The target, a tail protein from Ligilactobacillus salivarius or possibly one domain of it: MNSLIKLTDEAKKALQGIGLSVQDFTDKSGKMKSISDIFEMLNSHTKDMTKTQKGVLFNTLFGTTG

The starting binder, an antibody Fv: VH: QVQLQESGPGLVKPSETLSLTCTVSGGSVSDKYYGWGWIRQPPGKGLEWIGSIDSSRSTYYNPSLKSRVTISVDTSKNQFSLKMNSMTAADTAVYYCARVLGFYEDSSGRRNSLRFQYWGQGTLVTVSS VL: QSALTQPPSVSGAPGQRVAISCTGSSANIGAGSLVHWYQQLPRTAPKLLIYGNILQRSGVPDRFSGSQSGTSASLVITGLQPEDEADYFCQSYDNSLRALVFGTGTKVTVL

Co-folded model of the target and the binder:
């Protein structure tokens, strides 16, 4: 699952800034959450963000380039 | 956009129960991205969190008030409510309802990112002896 | 007794920089709980200004910025304007109190 979510220090710090951690991407059994569950989680923590802030966040978490 | 409006009595007698309602317009109390909360502010003083309810209808109360507080949702009226028992003069305050961000379906116990996105205008509740 | 302590007041002339501290503990900011900032204009409800320590809400002027270090946080207003005269509150979650907590509040006065 590395290609979907970058596990860099930048990604971890970005998650922390919205109240999330890498552990939140797995369910209670330790399996990776579905893509739809991950985006629902991210949406619930980013409702106050501007488009630019969301773009930077999502690029940090998922993209190789902005 | 989303608007919140408190309604209820402005005057409550000591030992009686306060009942306030927050009417939500421009959005739904059933939206799974949001929670709903109550905050109060004694005149000329700071803010105190009373409690919140998440989209799964789990409730989170300030432990200092927990024995006296109930928060509930009425989806048919698009409202959420506060009941606070055993009111005293110390409970005189402006009461605000608010929409809460930072809840997530598996985060019912996690409150480290909760914040109050939109607030009602507030309603003064005086407890008169 | 307050879990988050702020100076009672700060002041500055128009155009100046003011900073508002929010001093917490290992039970709240030091445990990784995020800090949010609210502006309360006279006789109005609080308005969320900064969230997640550093993030401006849409429509908030760039002169407002937040930061966090250790057990404390700060709100900085650069280029102070007369309309910035208000009360400012920080807010976080305290693990020991098991409660959302607001700071003691800071009145910003524009000279």
């Amino acid at each position: 699952m590395n290609s979907l979510i970058k596990l860099t220090d930048e990604a971890k710090k970005a998650l922390q800034g919205i109240g999330l951690s890498v552990q939140d991407f797995t369910d209670k059994s330790g399996k990776m959450k579905s893509i739809s569950d991950i985006f629902e989680m991210l949406n619930s923590h980013t409702k106050d963000m501007t488009k630019t802030q969301k773009g930077v966040l999502f690029n940090t978490l998922f993209g190789t380039t902005g | 956009q989303v608007q919140l409006q408190e309604s209820g009595p402005g005057l409550v007698k000591p030992s009686e129960t306060l009942s306030l309602t927050c009417t939500v317009s421009g959005g739904s109390v059933s939206d799974k991205y949001y929670g709903w909360g109550w905050i109060r502010q004694p005149p000329g003083k700071g803010l105190e969190w009373i409690g919140s309810i998440d989209s799964s209808r789990s409730t989170y109360y300030n432990p200092s008030l927990k024995s006296r507080v109930t928060i509930s949702v009425d989806t048919s009226k698009n409202q959420f409510s506060l009941k606070m028992n055993s009111m005293t003069a110390a409970d005189t305050a402006v009461y605000y309802c608010a929409r809460v961000l930072g809840f997530y379906e598996d985060s019912s116990g996690r409150r480290n990112s909760l914040r109050f996105q939109y607030w009602g205008q507030g309603t003064l509740v005086t407890v008169s002896s | 007794q307050s879990a988050l302590t702020q100076p009672p007041s700060v002041s500055g002339a128009p155009g100046q920089r003011v900073a508002i501290s929010c001093t917490g503990s290992s039970a709240n900011i030091g445990a990784g709980s995020l800090v949010h900032w609210y502006q309360q204009l006279p006789r109005t409800a609080p308005k969320l200004l900064i969230y997640g320590n550093i993030l401006q809400r849409s429509g908030v002027p760039d002169r407002f910025s937040g930061s966090q270090s250790g057990t404390s946080a700060s709100l900085v207003i650069t280029g102070l304007q007369p309309e910035d005269e208000a009360d400012y509150f920080c807010q976080s979650y305290d693990n020991s109190l098991r409660a959302l907590v607001f700071g003691t509040g800071t009145k910003v006065t524009v000279l």

Binder residues are marked HC (heavy chain) or LC (light chain), and unmarked residues belong to the target. Numbering runs sequentially along each chain. All structures and effects on binding came from computational prediction, and none was measured.

The site was mostly helical, with nonpolar Ile18, Met41 and Met49 among polar Gln16, Ser44, His45 and Gln53 and acidic Asp37, Glu40 and Asp48. At the start, CDR-H1 lay against Glu40 and Ser44, CDR-L1 covered Gly17 to Gly19, and both CDR-H3 and CDR-L2 reached Asp48.

The first candidate carried threonine in place of LC Leu34, in CDR-L1, and was predicted to bind better than the starting design. Leucine had rested on Gly17, Ile18 and Gly19, whereas the smaller, more polar threonine met Gln16 in a shifted pose. HC Lys32 gained a salt bridge to Asp37, HC Tyr33 reached Met41 and the Asp37 backbone, and packing on Lys47 was lost. The benefit may have come from this wider reseating. The candidate became the current lead.

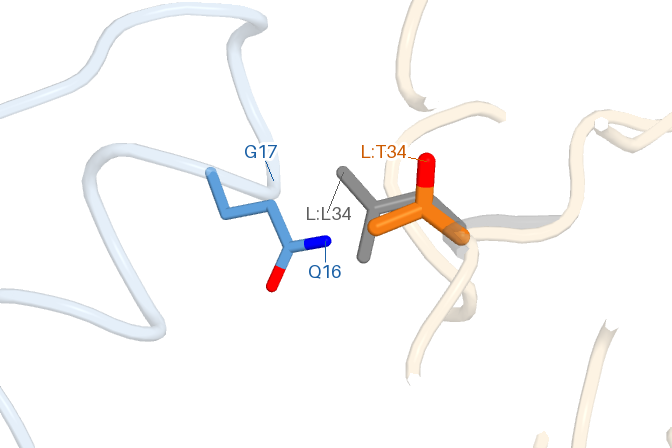
Threonine in place of LC Leu34 near Gln16 and Gly17, with the old side chain gray, the new one orange and target residues blue. These views use one predicted model apiece and draw its polar contacts as dashes; a bond that most other predictions lack is treated as absent in the text.

Leucine in place of HC Arg115 (CDR-H3), with asparagine in place of LC Arg57 (CDR-L2), made the binder far inferior to the current lead in predicted binding. HC Arg115 had hydrogen-bonded to the backbones of Ile18 and His45, which a leucine side chain cannot do, and LC Arg57 had formed a salt bridge with Asp48. No reliable pose emerged.

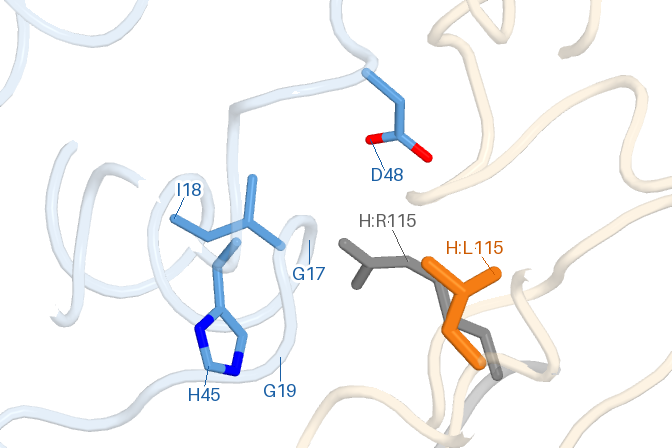
Leucine in place of HC Arg115, with Ile18, His45 and Asp48.

For arginine in place of HC Asn112, in CDR-H3, modelled binding deteriorated relative to the current lead. The short amide had hydrogen-bonded to Gln16, which the longer arginine only grazed. HC Tyr33 gained packing on His45, but both it and HC Lys32 lost their bonds to Asp37.

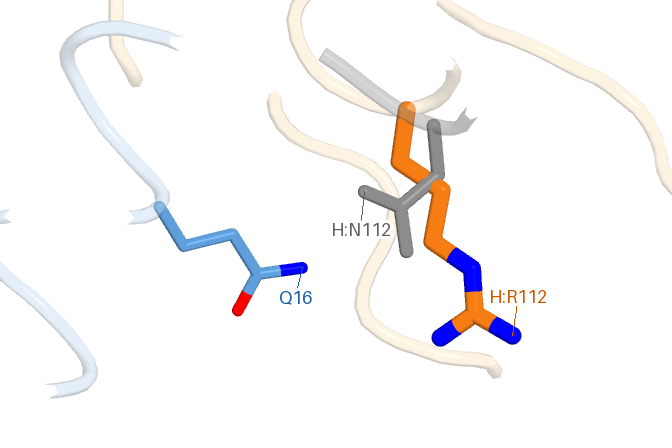
Arginine in place of HC Asn112, with Gln16.

Isoleucine in place of HC Tyr33 (CDR-H1), histidine in place of HC Arg115 and serine in place of LC Ile54 (CDR-L2) sharply lowered predicted affinity. The tyrosine had lain across Glu40, Met41 and Ser44 while bonding to the Asp37 backbone, a dual role unsuited to isoleucine. Histidine lacked arginine's reach, and LC Ile54 had bonded to Gln53 through its backbone. Without a dependable pose, the damage could not be apportioned.

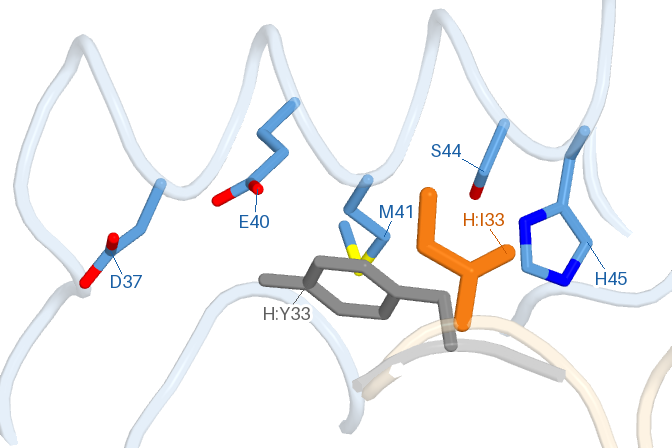
Isoleucine in place of HC Tyr33, with Asp37, Glu40, Met41 and Ser44.

The candidate with histidine in place of LC Thr34 and asparagine in place of LC Arg57 was predicted to bind far worse. Its placement was uncertain, but the ring may have crowded Gln16, and a neutral amide could not preserve the salt bridge to Asp48.

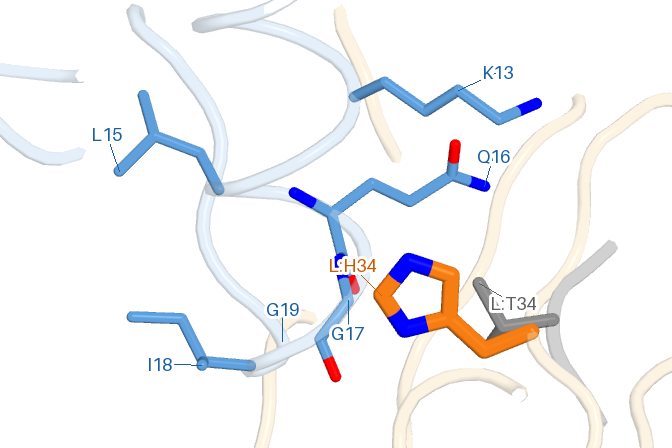
Histidine in place of LC Thr34, with Gln16, Gly17 and Ile18.

In computed binding, tyrosine in place of HC Glu105 and threonine in place of HC Ser113 (both CDR-H3), with glutamate in place of LC Leu55 (CDR-L2), left the binder far inferior. HC Glu105 had been peripheral, HC Ser113 had bonded to the Gln16 backbone, and LC Leu55 had leaned on Met49 and Gln53. No clear pose formed, possibly because a carboxylate suited the nonpolar Met49 poorly.

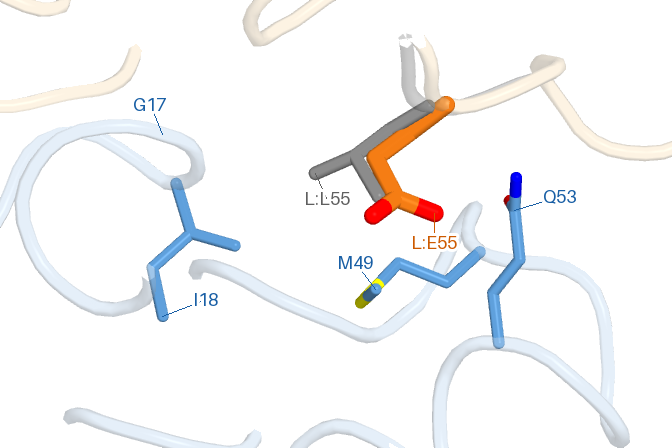
Glutamate in place of LC Leu55, with Ile18, Met49 and Gln53.

With valine in place of HC Tyr33 and histidine in place of HC Arg115, expected binding deteriorated severely. The complex could not be modelled with confidence. Both side chains were shorter, and probably could not sustain the hydrogen bonds their predecessors had made to the target backbone.

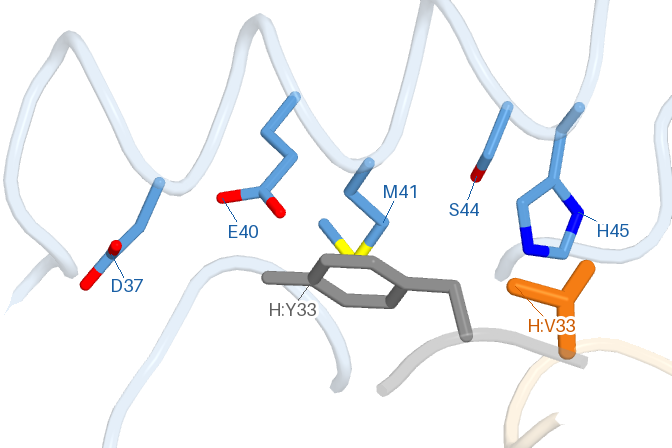
Valine in place of HC Tyr33, with Asp37, Met41 and Ser44.

Tyrosine in place of HC Asn112, asparagine in place of LC Thr34 and threonine in place of LC Ile54 lowered predicted affinity. LC Asn34 bonded to the Gln16 backbone, but HC Tyr112 lost the bond to Gln16, LC Thr54 lost that to Gln53, and LC Leu55 left Met49. Gains elsewhere, including a salt bridge from HC Arg115 to Asp48, apparently did not compensate.

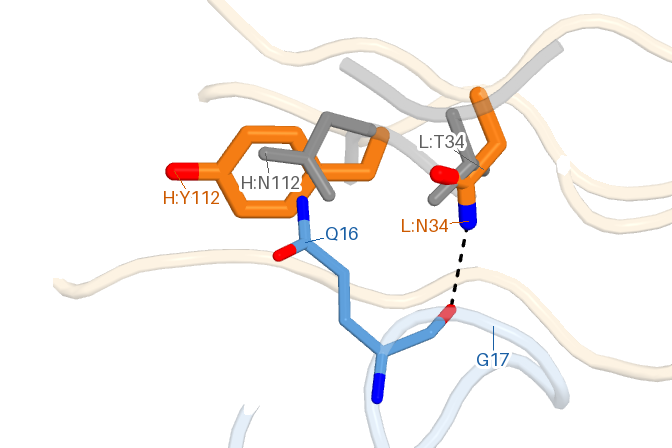
Asparagine in place of LC Thr34 and tyrosine in place of HC Asn112, with Gln16 and Gly17.

A candidate bearing tyrosine in place of HC Glu105 and isoleucine in place of HC Arg115 was computed to bind worse. The tyrosine found no lasting partner, and isoleucine packed against Ile18 without arginine's hydrogen bonds. New bonds formed elsewhere to Gly19, Ser44 and His45, while HC Asn112 and HC Ser113 released Gln16. A pose was thus possible without the arginine, although nonpolar packing seemed an incomplete replacement.

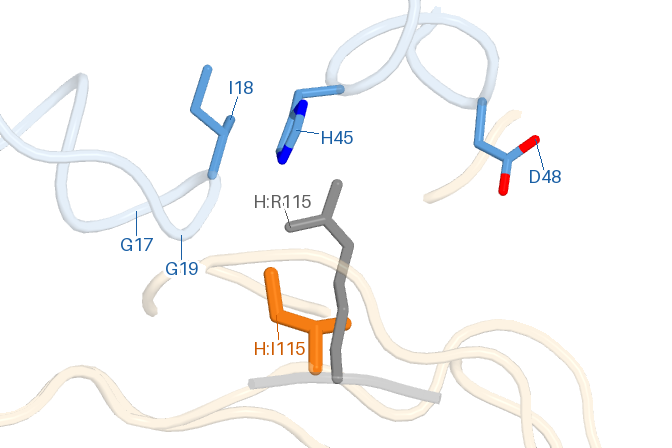
Isoleucine in place of HC Arg115, with Ile18, Gly19 and His45.

Threonine in place of LC Gly32 (CDR-L1) and serine in place of LC Leu55 made predicted binding far inferior to that of the current lead. No trustworthy pose remained. The glycine backbone had bonded to Gln16, an arrangement that a branched residue may have strained, and serine offered Met49 little nonpolar surface.

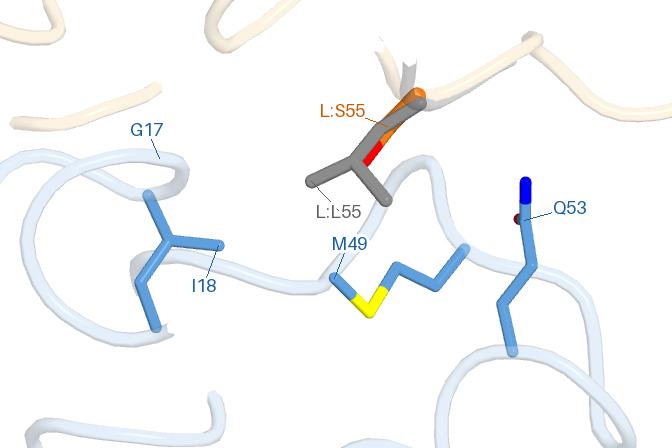
Serine in place of LC Leu55, with Met49 and Gln53.

For tryptophan in place of HC Tyr33 with histidine in place of HC Arg115, modelled binding deteriorated greatly. Keeping an aromatic ring for the Met41 and Ser44 surface did not secure a pose. Since every HC Tyr33 substitution had come with HC His115, the histidine alone might have explained all these losses.

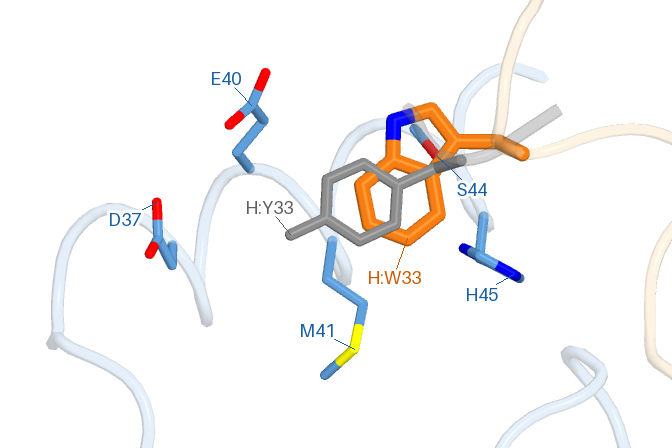
Tryptophan in place of HC Tyr33, with Glu40, Met41 and Ser44.

Threonine in place of HC Arg115 and arginine in place of LC Gln56 (CDR-L2) steeply lowered expected affinity, and left the pose unresolved. Threonine was probably too short to span the Ile18 and His45 backbones. LC Gln56 had bonded to Gln53 through its main chain, so the effect of changing its side chain was less clear.

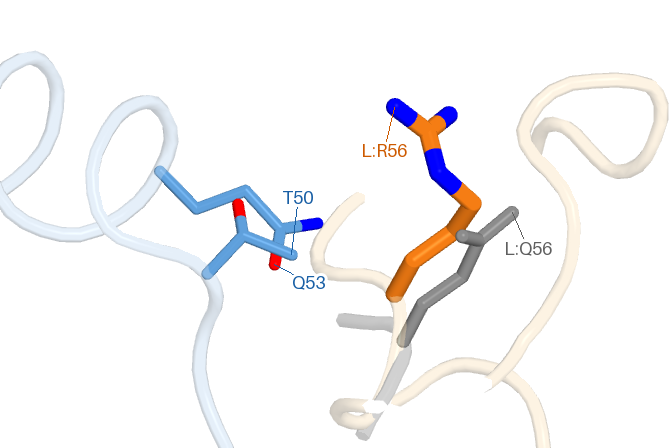
Arginine in place of LC Gln56, with Thr50 and Gln53.

The candidate with threonine in place of LC Ile54 and tyrosine in place of LC Leu55 was predicted to bind better. LC Thr54 kept the backbone bond to Gln53. Where leucine had touched Met49 and Gln53, tyrosine spread over Gly17, Ile18 and Met49, and LC Tyr51 also settled against Met49. The broad ring plausibly covered this nonpolar patch more fully, though neither substitution was tested alone. Both passed into the current lead.

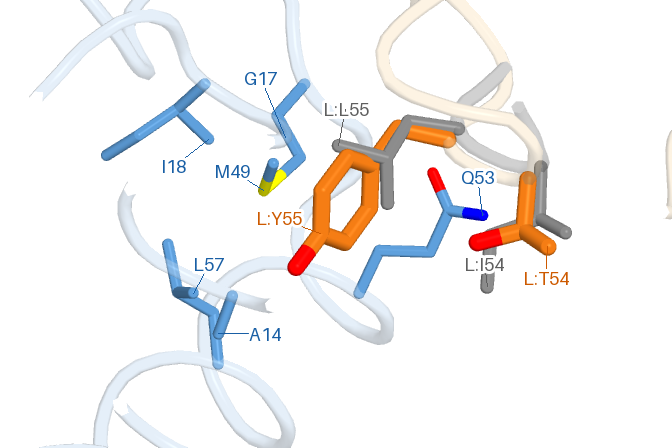
Tyrosine in place of LC Leu55 and threonine in place of LC Ile54, with Gly17, Ile18, Met49 and Gln53.

Within CDR-H3, glycine in place of HC Val100, tyrosine in place of HC Arg110 and arginine in place of HC Asn112 made the binder superior in predicted binding. The contacts did not explain this: none of the new residues held the target steadily, and HC Ser113 lost its bond to Gln16. HC Arg112 had been unfavorable alone in an earlier background, so its cost was perhaps outweighed or dependent on context. All three joined the current lead.

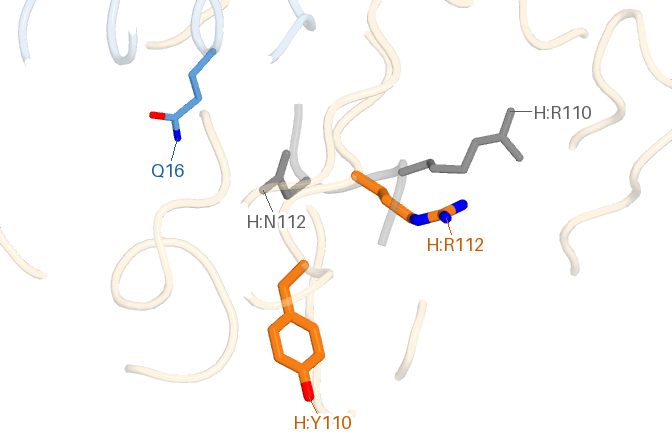
Arginine in place of HC Asn112 and tyrosine in place of HC Arg110, with Gln16.

With serine in place of HC Phe103 (CDR-H3), tyrosine in place of LC Thr34 and histidine in place of LC Tyr51 (framework), computed binding deteriorated sharply. Yet HC Ser103 made a backbone bond to Gly19, LC Tyr34 bonded to the Lys13 backbone while covering Gln16 and Gly17, and LC His51 rested on Met49. The old residues had touched the target more sparingly, so the contacts gave no reason for the decline.

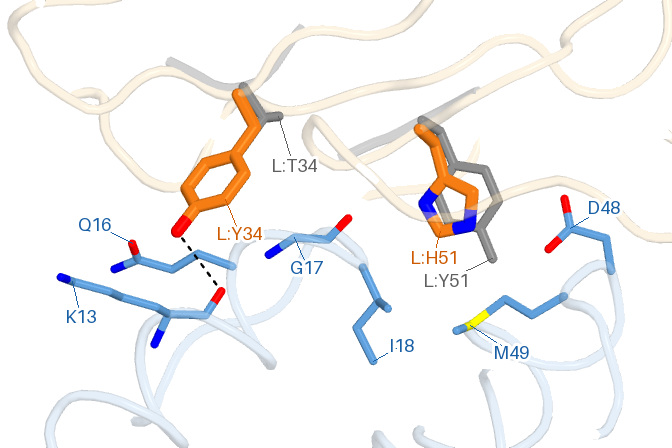
Histidine in place of LC Tyr51 and tyrosine in place of LC Thr34, with Lys13, Gln16 and Met49.

Glutamine in place of HC Phe103 kept predicted affinity about unchanged. The ring had only brushed Gly19, Leu20 and Asp24, and glutamine made no persistent contact, suggesting that this side chain contributed little. The current lead was retained.

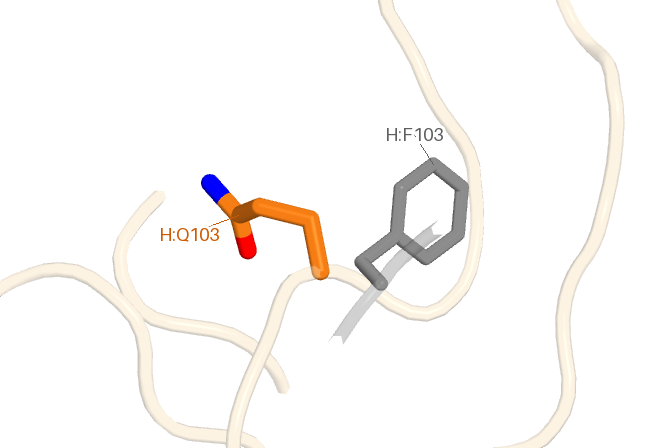
Glutamine in place of HC Phe103, with no target residue near enough to be drawn.

A candidate combining tyrosine in place of HC Phe103 with aspartate in place of both HC Arg115 and LC Tyr51 was expected to bind far worse. It gave no reliable pose. Aspartate could not donate arginine's hydrogen bonds, and the new negative charges may have repelled Asp48.

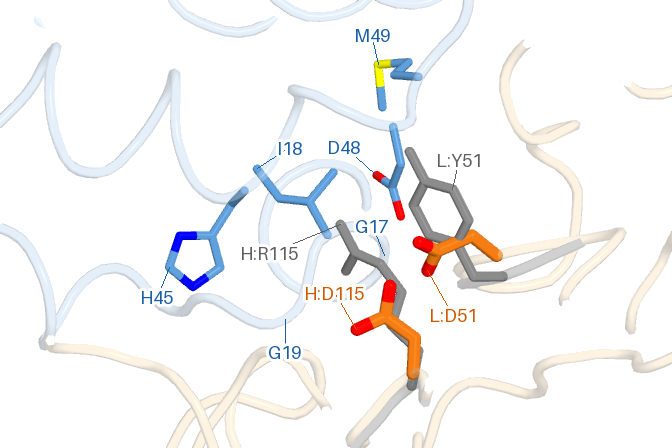
Aspartate in place of HC Arg115 and LC Tyr51, with Ile18, His45 and Asp48.

Histidine in place of HC Tyr104 and serine in place of HC Glu105, both in CDR-H3, left modelled binding on par with the current lead. Histidine skimmed Gly19 and Leu20 much as tyrosine had skimmed Gly19 and Ser21, and serine just reached Asp24 where glutamate had lacked a steady partner. Neither substitution was kept.

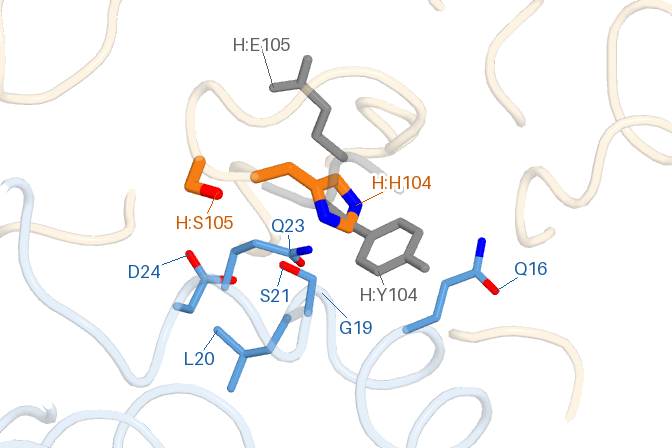
Histidine in place of HC Tyr104 and serine in place of HC Glu105, with Gly19, Leu20, Ser21 and Asp24.

The best design overall carried LC Thr34, LC Thr54, LC Tyr55, HC Gly100, HC Tyr110 and HC Arg112. It was predicted to bind far better than the start, with moderate confidence in its interface.

Its sequence: VH: QVQLQESGPGLVKPSETLSLTCTVSGGSVSDKYYGWGWIRQPPGKGLEWIGSIDSSRSTYYNPSLKSRVTISVDTSKNQFSLKMNSMTAADTAVYYCARGLGFYEDSSGYRRSLRFQYWGQGTLVTVSS VL: QSALTQPPSVSGAPGQRVAISCTGSSANIGAGSTVHWYQQLPRTAPKLLIYGNTYQRSGVPDRFSGSQSGTSASLVITGLQPEDEADYFCQSYDNSLRALVFGTGTKVTVL

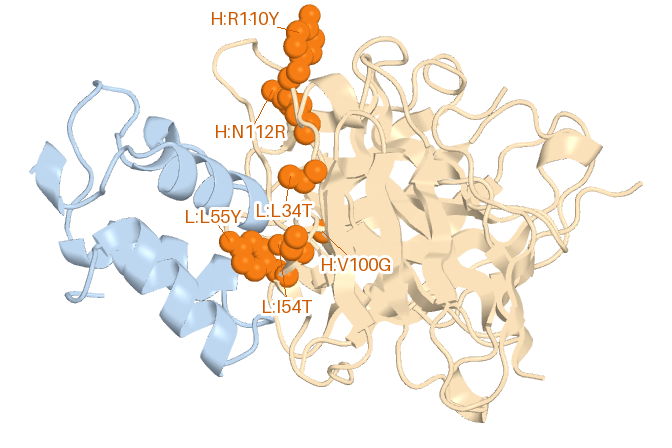
The final complex, with the target pale blue, the binder pale orange and side chains that differ from the start as orange spheres.

The predictions favored a small polar threonine at LC 34 beside Gln16, and a broad aromatic ring at LC 55 across Gly17, Ile18, Met49 and Gln53. They favored keeping a long hydrogen-bond donor, HC Arg115, for the Ile18 and His45 backbones, and the ring of HC Tyr33 on Met41, Ser44 and His45. Around these, HC Lys32 paired with Glu40, HC Gln117 and LC Arg57 met Asp48, and the light-chain backbone bonded to Gln16, Asp48 and Gln53. HC 103 to 105 appeared more tolerant. The predictions disfavored candidates that replaced HC Arg115, HC Tyr33, LC Gly32 or LC Arg57, put a ring at LC 34, or made LC 55 small or acidic, although each of these warnings rested on combined substitutions.